A glutamate on a helix of the target, a YlxR family protein from Chloroflexota, stood out at this site because it hydrogen bonded to the binder's backbone. The binder was a 92-residue miniprotein. Every structure here was computed, and each effect on binding came from a calculated assessment of the interface, not from an experiment.

Target sequence: MRGNHVPLRTCVACHTKGAQRDFVRITRRANSEFAAGTSREVGGRGAYLCRQMECFETAIERGSLERSLKGSGTKDSQADLLAWASTEFTSPSGV

Starting binder: SEEERERYRRKRERYYELFKRIDDILEKKGIGEKLKKNVKILLKRVRGRVGRNSPRLFEIVFEYLIERLKKAGYSEEEIRELEEEYEKIKSQ

Computed backbone of the complex, before any changes:
């Protein structure tokens, strides 16, 4: 039995720390799209967000993804992320 | 201050009214169910920003809607009119 420590990550919106699998990983693709994904994008820098709608809205409103990923994302890809997150993390905590 | 919150509330309402008009146009054009669902979700997020200054969210939603109008065949003149209305709201 070998233990591999799960890397700790920090949410770019709220700065909560946790295991990598507790977050959604966002990457900036070569076509300047922000995209949610798991696992290995080839060599890519990742930004992490808590699995909750508030963090996605905050990150997009404050430019946290652009800062973390060192580049802009298309507005269509950001709108798609918001719609996706709302579907995945539907919660009564926000209006 | 309460004046700032009321200003943002009025501004948000004007954004929402514009975005809802565009949504109504898109629905009449017969958009697919996935796009229809995405637009409704985005409008719900806009509506939830009462009294908040959320210029990036509003810009992202507006550009999303405009891009869909372009794909649905709206003319550059019709698009420009909507963009002018958006800019008036943004500048108030």

That glutamate, Glu61, met binder Arg56 and Leu57 near the start of the binder's third helix. Further along this helix, Glu59, Ile60, Glu63, Tyr64 and Arg68 lay against the target stretch from Lys75 to Ala79. From the binder's second helix, Ile41 and Leu42 rested on target Ala83 and Ala79, while Arg45 paired with target Glu57. Each mutant was made from the best design so far, the working design, and compared with it.

The first mutant changed arginine 56 to alanine, and the modelled interface deteriorated. Alanine still touched target Glu61 but lost the backbone hydrogen bond to it and the salt bridge to target Glu66. Binder Leu57 also lost its backbone bond to that first glutamate, so the effect reached beyond one side chain.

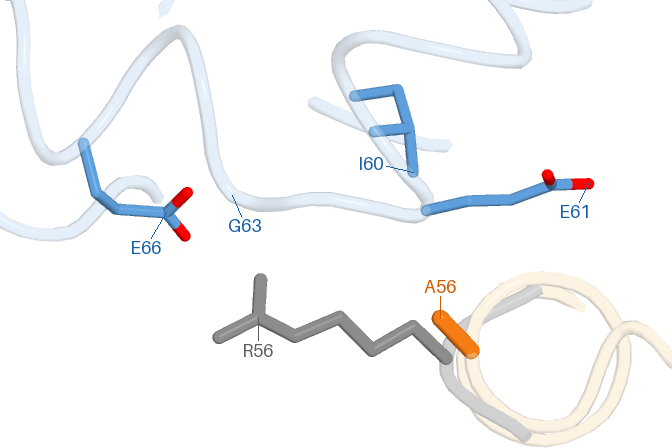
Arginine 56 to alanine beside target Ile60, Glu61, Gly63 and Glu66, with the old side chain gray, the new one orange and target residues blue. Dashes in these pictures mark polar contacts in a single prediction; a bond that most other predictions lack is treated as absent in the text.

Lysine 37 to proline, in the second helix, gave an expected stronger binder and became the working design. The lysine had only grazed target Thr87, and proline made no lasting contact. Nearby, binder Ile41 moved from target Ala83 to Ser86, and binder Leu42 from target Ala79 to Leu82 and Ala83. Proline restricts the backbone and may have reseated this helix, outweighing a lost salt bridge between binder Arg68 and target Asp76.

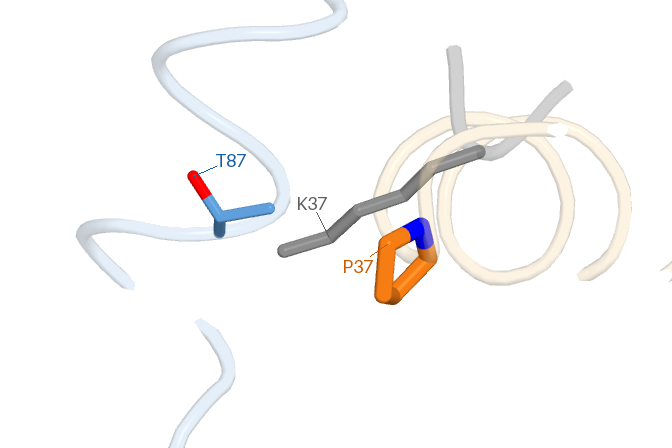
Lysine 37 to proline, with target Thr87.

With arginine 56 changed to leucine, predicted binding weakened. Leucine kept both the packing and the backbone bond to target Glu61, and the arginine had no bridge to target Glu66 in this working design. The only loss was a distant salt bridge between binder Arg68 and target Asp80, so the local contacts did not explain the result.

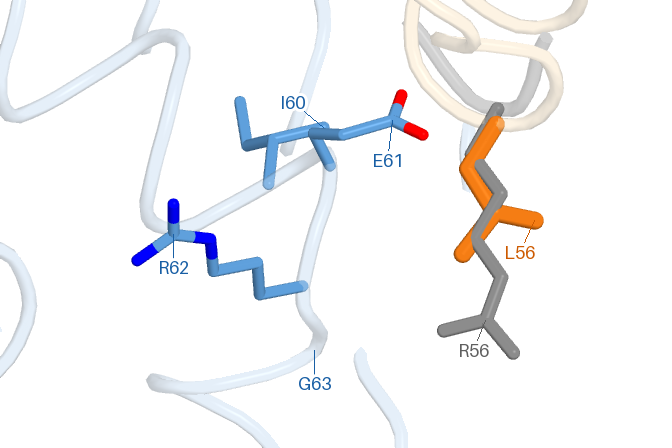
Arginine 56 to leucine, with target Ile60, Glu61, Arg62 and Gly63.

Leucine 42 to phenylalanine made the modelled interface deteriorate sharply. The leucine had reached from the second helix to both Leu82 and Ala83 of the target, whereas the ring held only the former. Binder Arg68 also let go of target Asp80. A rigid aromatic group apparently fitted this hydrophobic patch less well.

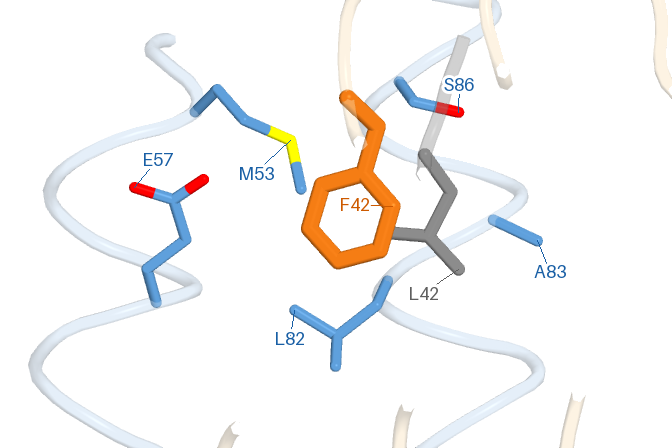
Leucine 42 to phenylalanine, with target Met53, Glu57, Leu82, Ala83 and Ser86.

Serine 54 to arginine, in the loop before the third helix, improved the modelled interface and was carried forward. Serine had merely rested on target Glu61. Arginine kept that contact, formed salt bridges with target Glu54 and Glu57, and hydrogen bonded to target Thr58. A long, positive side chain plausibly suited this acidic face. Elsewhere, binder Tyr64 settled onto target Asp76 and Asp80, and binder Arg68 regained its Asp76 bridge.

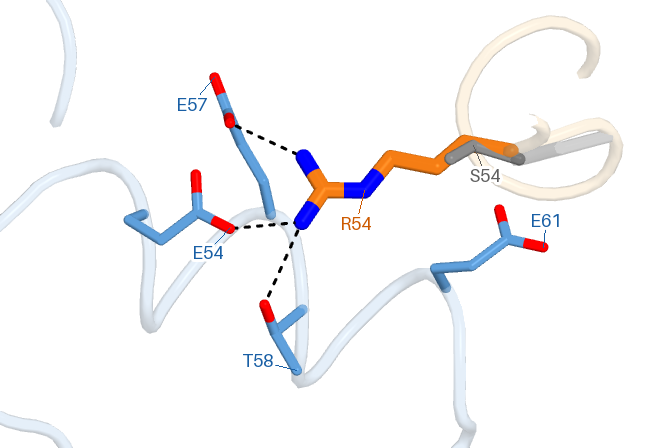
Serine 54 to arginine, with target Glu54, Glu57, Thr58 and Glu61.

A much weaker binder was expected from arginine 56 to glutamine. The neutral amide preserved the contacts with target Glu61 but could not replace the salt bridge to target Glu66, which the working design again had. Lost charge probably contributed, though it did not explain why the decline was so large.

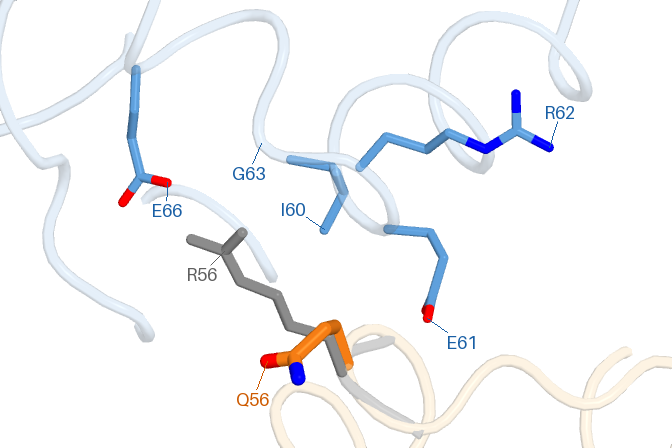
Arginine 56 to glutamine, with target Ile60, Glu61, Arg62, Gly63 and Glu66.

Asparagine 38 to glutamine, in the second helix, produced a predicted stronger binder, which became the working design. Asparagine had touched target Ala83 and Thr87, while glutamine touched only Ala83, and binder Arg54 lost its links to target Glu54 and Thr58. The contacts did not account for the gain. Glutamine's greater preference for helices was one possible reason.

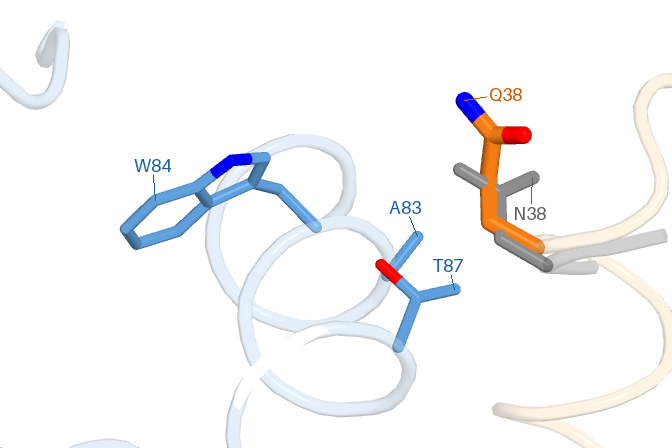
Asparagine 38 to glutamine, with target Ala83, Trp84 and Thr87.

When tyrosine 64 became isoleucine, the modelled interface deteriorated greatly. From the third helix, tyrosine had spread across target Asp76, Ala79 and Asp80 and hydrogen bonded to the last of these. Isoleucine reached only the alanine, and binder Arg45 and Arg68 lost their bridges to target Glu54 and Asp80, respectively. A broad ring with a polar tip seemed well matched to a small hydrophobic spot flanked by acids.

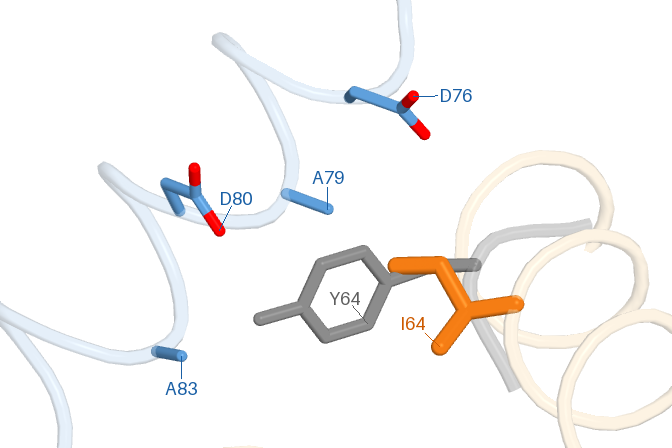
Tyrosine 64 to isoleucine, with target Asp76, Ala79, Asp80 and Ala83.

Leucine 42 to alanine was expected to be a far weaker binder. The methyl group made no steady contact with the target, giving up the packing on Leu82 and Ala83, and binder Tyr64 stopped packing on target Asp80. Alanine was presumably too short to fill the space.

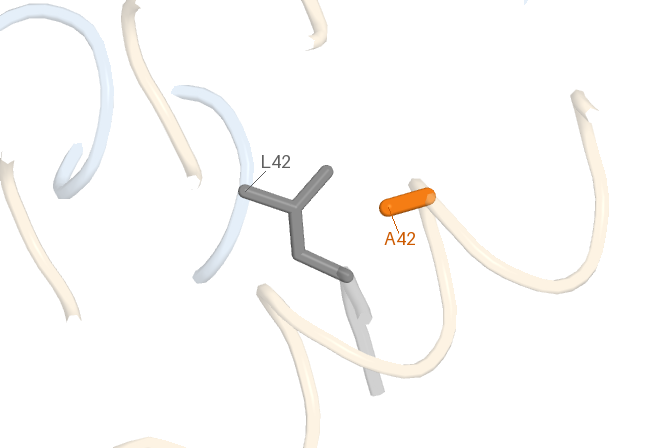
Leucine 42 to alanine, with the old binder laid onto the new pose and no target residue near enough to draw.

Proline 55 to valine, at the start of the third helix, brought a large deterioration in the modelled interface. Proline had only brushed target Glu61, and valine gained a backbone hydrogen bond to it. However, binder Arg54 lost its bridge to target Glu57, and binder Arg45 its bridge to target Glu54. The proline may have mattered mainly for holding the local backbone in shape.

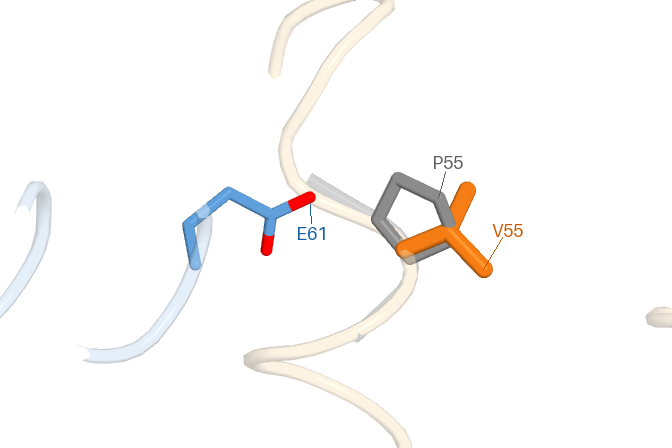
Proline 55 to valine, with target Glu61.

Changing leucine 42 to tyrosine weakened predicted binding greatly. Tyrosine kept target Leu82 and Ala83, added Met53 and Ser86, and hydrogen bonded to target Glu57. Meanwhile, binder Ile41 left target Ser86, binder Arg45 left target Glu54, and binder Tyr64 no longer packed on target Asp80. The ring seemed to gain its contacts by displacing others, and new ones from binder Lys36, Val39 and Arg49 did not compensate.

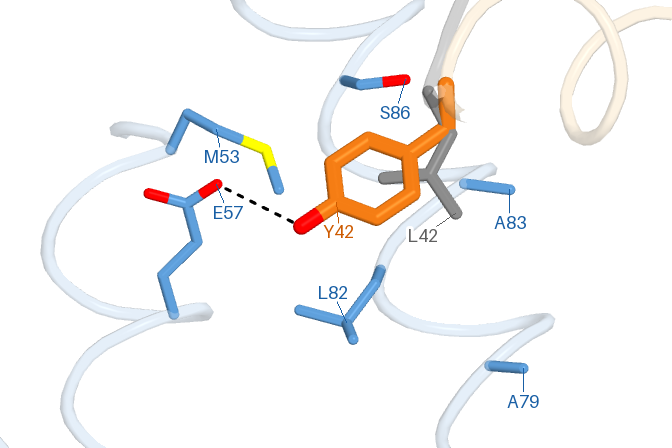
Leucine 42 to tyrosine, with target Met53, Glu57, Ala79, Leu82, Ala83 and Ser86.

The mutant with arginine 54 changed to valine had a greatly deteriorated modelled interface. Short and uncharged, valine kept neither the salt bridge to target Glu57 nor the packing on target Glu61. Binder Tyr64 also lost its hold on target Asp80. Binder Arg45 and Arg49 packed onto target Glu57, apparently without making up for the missing charge pair.

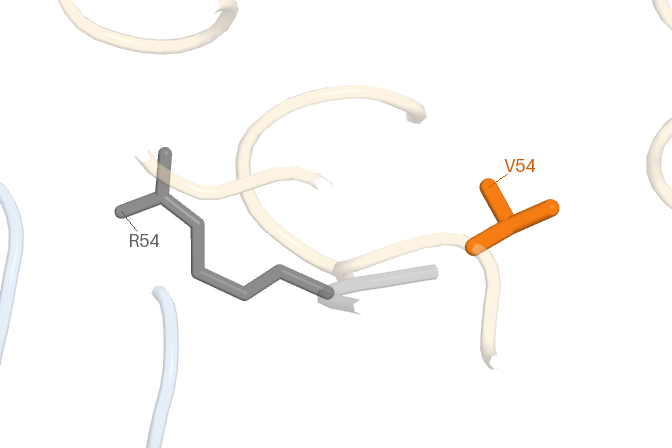
Arginine 54 to valine, with the old binder laid onto the new pose and no target residue close enough to show.

Leucine 42 to glutamine gave a much weaker predicted binder. Glutamine packed on target Leu82 and hydrogen bonded to its backbone, but left target Ala83. Binder Tyr64 and Arg68 also lost contacts with the target's aspartates, although binder Arg54 gained some. An amide was probably a poor exchange for hydrocarbon on this patch, even at a similar size.

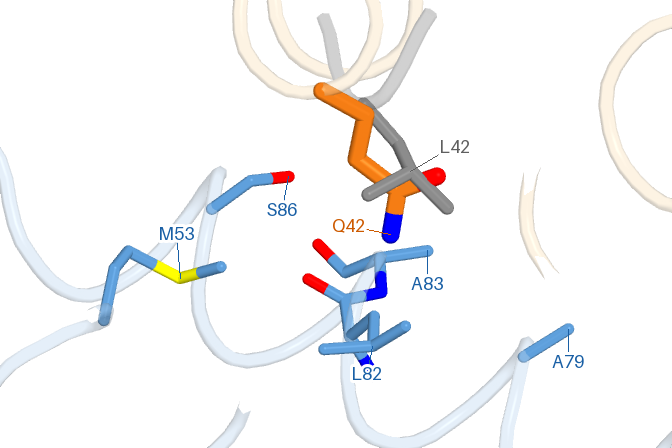
Leucine 42 to glutamine, with target Met53, Ala79, Leu82, Ala83 and Ser86.

The modelled interface deteriorated steeply with proline 55 to glycine. Like proline, glycine scarcely met target Glu61, yet binder Arg54 lost its bridge to target Glu57 and binder Arg68 its bridge to target Asp80. Flexible glycine and branched valine had both detached the neighbouring arginine from its partner, which suggested that proline's ring helped position it.

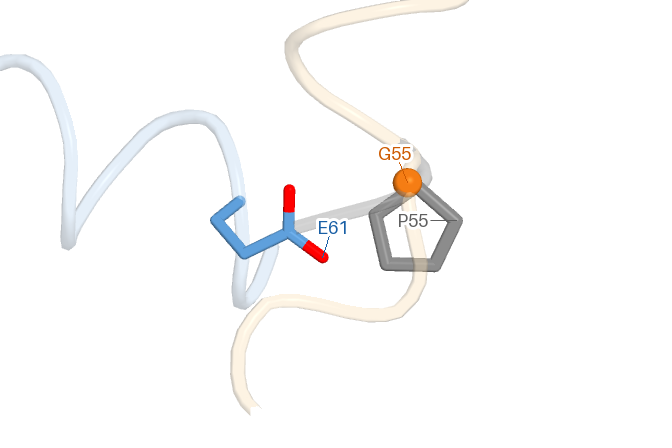
Proline 55 to glycine, with target Glu61.

Leucine 42 to phenylalanine, tried again now that the binder carried Arg54 and Gln38, was expected to bind far more weakly. This time the ring retained target Leu82 and Ala83 and added Met53, but binder Tyr64 and Arg68 each lost a contact with target Asp80. Missing local packing therefore could not be the whole explanation, and the ring's bulk may have disturbed how the third helix sat.

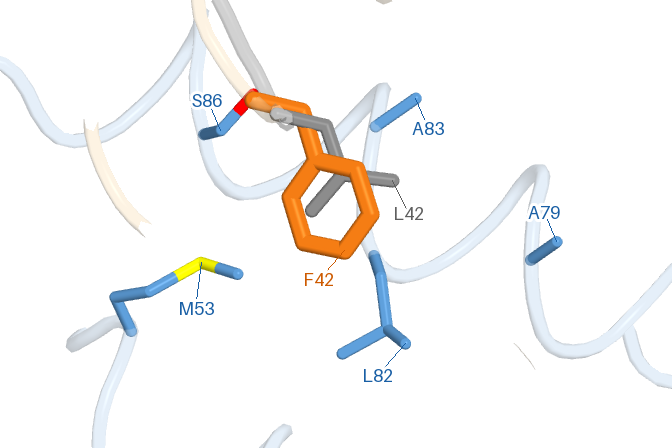
Leucine 42 to phenylalanine, with target Met53, Ala79, Leu82, Ala83 and Ser86.

Arginine 56 to asparagine yielded a weaker predicted binder. Asparagine kept the existing contacts with target Glu61 and added a hydrogen bond to its backbone, while binder Arg54 regained target Glu54 and Thr58. The bridge to target Glu66 was gone, however. Every replacement here had removed a positive charge near acidic target residues, a possible common cause even where no salt bridge had been present.

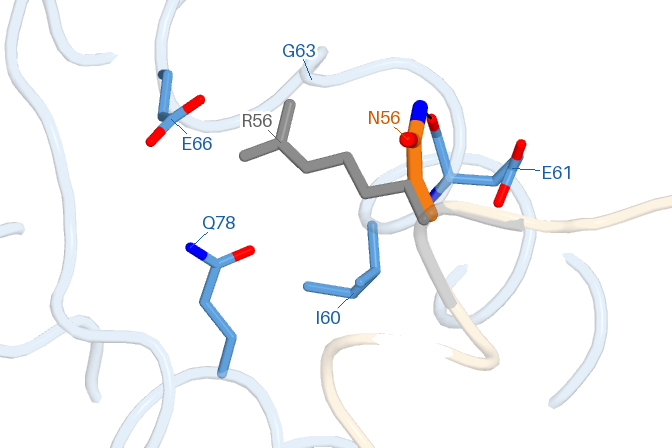
Arginine 56 to asparagine, with target Ile60, Glu61, Gly63, Glu66 and Gln78.

Leucine 57 to glutamine, in the third helix, caused the modelled interface to deteriorate heavily. Glutamine kept the backbone bond to target Glu61 and the packing on target Glu57, to which it added a hydrogen bond. It lost target Leu82, and binder Tyr64 and Arg68 each gave up a contact with target Asp80. The leucine had probably served as a hydrophobic partner for the same target leucine that binder Leu42 covered.

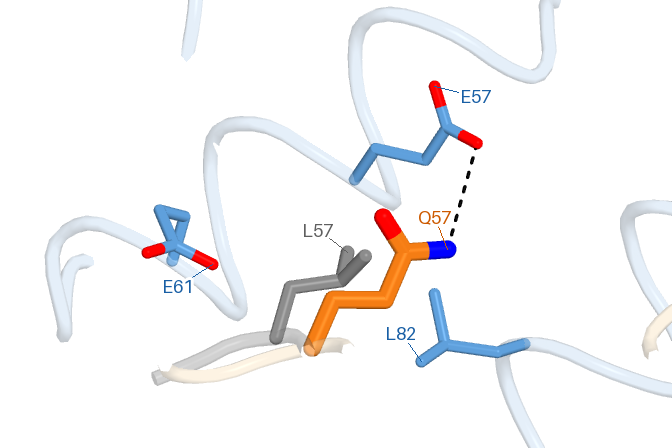
Leucine 57 to glutamine, with target Glu57, Glu61 and Leu82.

For arginine 54 to alanine, the expectation was a far weaker binder. Alanine still rested on target Glu61 but could not bridge to target Glu57, and binder Tyr64 again came away from target Asp80. Together with the serine and valine results, this suggested that the position needed arginine's reach and charge.

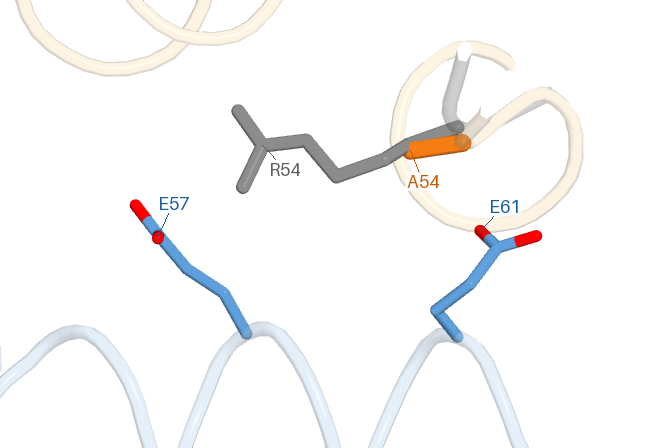
Arginine 54 to alanine, with target Glu57 and Glu61.

Arginine 52 to alanine, in the same loop, made the modelled interface deteriorate. The arginine's salt bridge to target Glu54 disappeared, and alanine found no stable contact, although binder Arg45 gained packing on target Glu57. This charge pair appeared useful, but less so than the one made by binder Arg54.

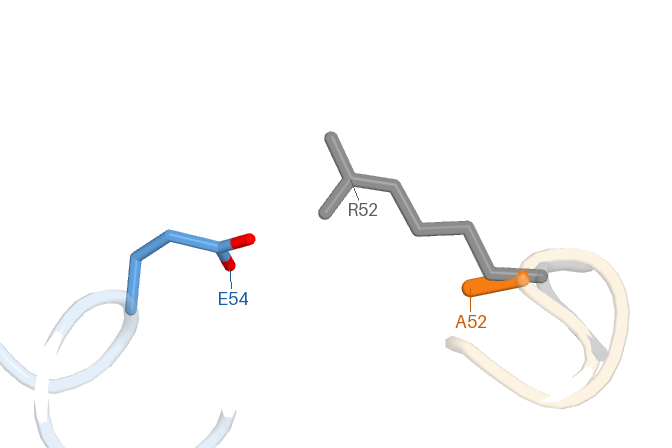
Arginine 52 to alanine, with target Glu54.

The best design overall carried lysine 37 to proline, asparagine 38 to glutamine and serine 54 to arginine. It was expected to be a far stronger binder than the starting design, and its interface was predicted with confidence.

Final binder: SEEERERYRRKRERYYELFKRIDDILEKKGIGEKLKPQVKILLKRVRGRVGRNRPRLFEIVFEYLIERLKKAGYSEEEIRELEEEYEKIKSQ

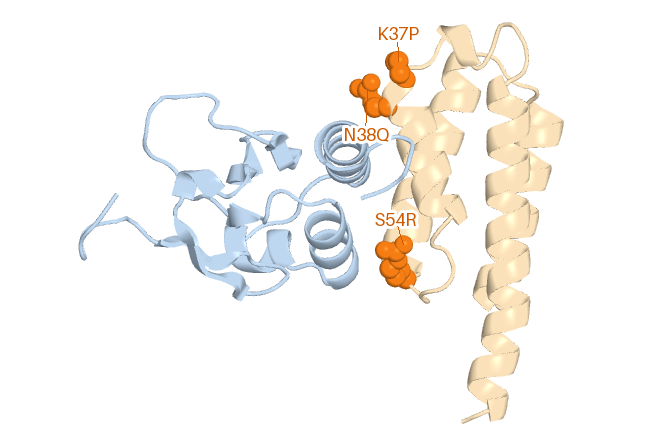
The whole final complex, with the target pale blue, the binder pale orange and the side chains that differ from the start as orange spheres.

The predictions favored a binder that met the target's glutamates with positive charge: Arg54 for target Glu57, Arg52 for target Glu54, and Arg56 near target Glu61 and Glu66. They favored leucines at binder positions 42 and 57 against target Leu82, and Tyr64 across target Asp76, Ala79 and Asp80. Binder Pro37, Gln38 and Pro55 were preferred despite little direct contact, perhaps for their effect on the backbone. Binder Ile41, Arg45, Glu59, Ile60, Glu63 and Arg68 completed the interface but were never varied, so their importance remained untested.

The predictions argued against neutral replacements for the tested arginines, an aromatic, small or polar side chain at binder position 42, an amide at 57, and loss of the tyrosine at 64 or the proline at 55. An extra hydrogen bond or wider packing at the substituted position was no reliable sign of progress, since such mutants often gave up contacts elsewhere, especially with target Asp80.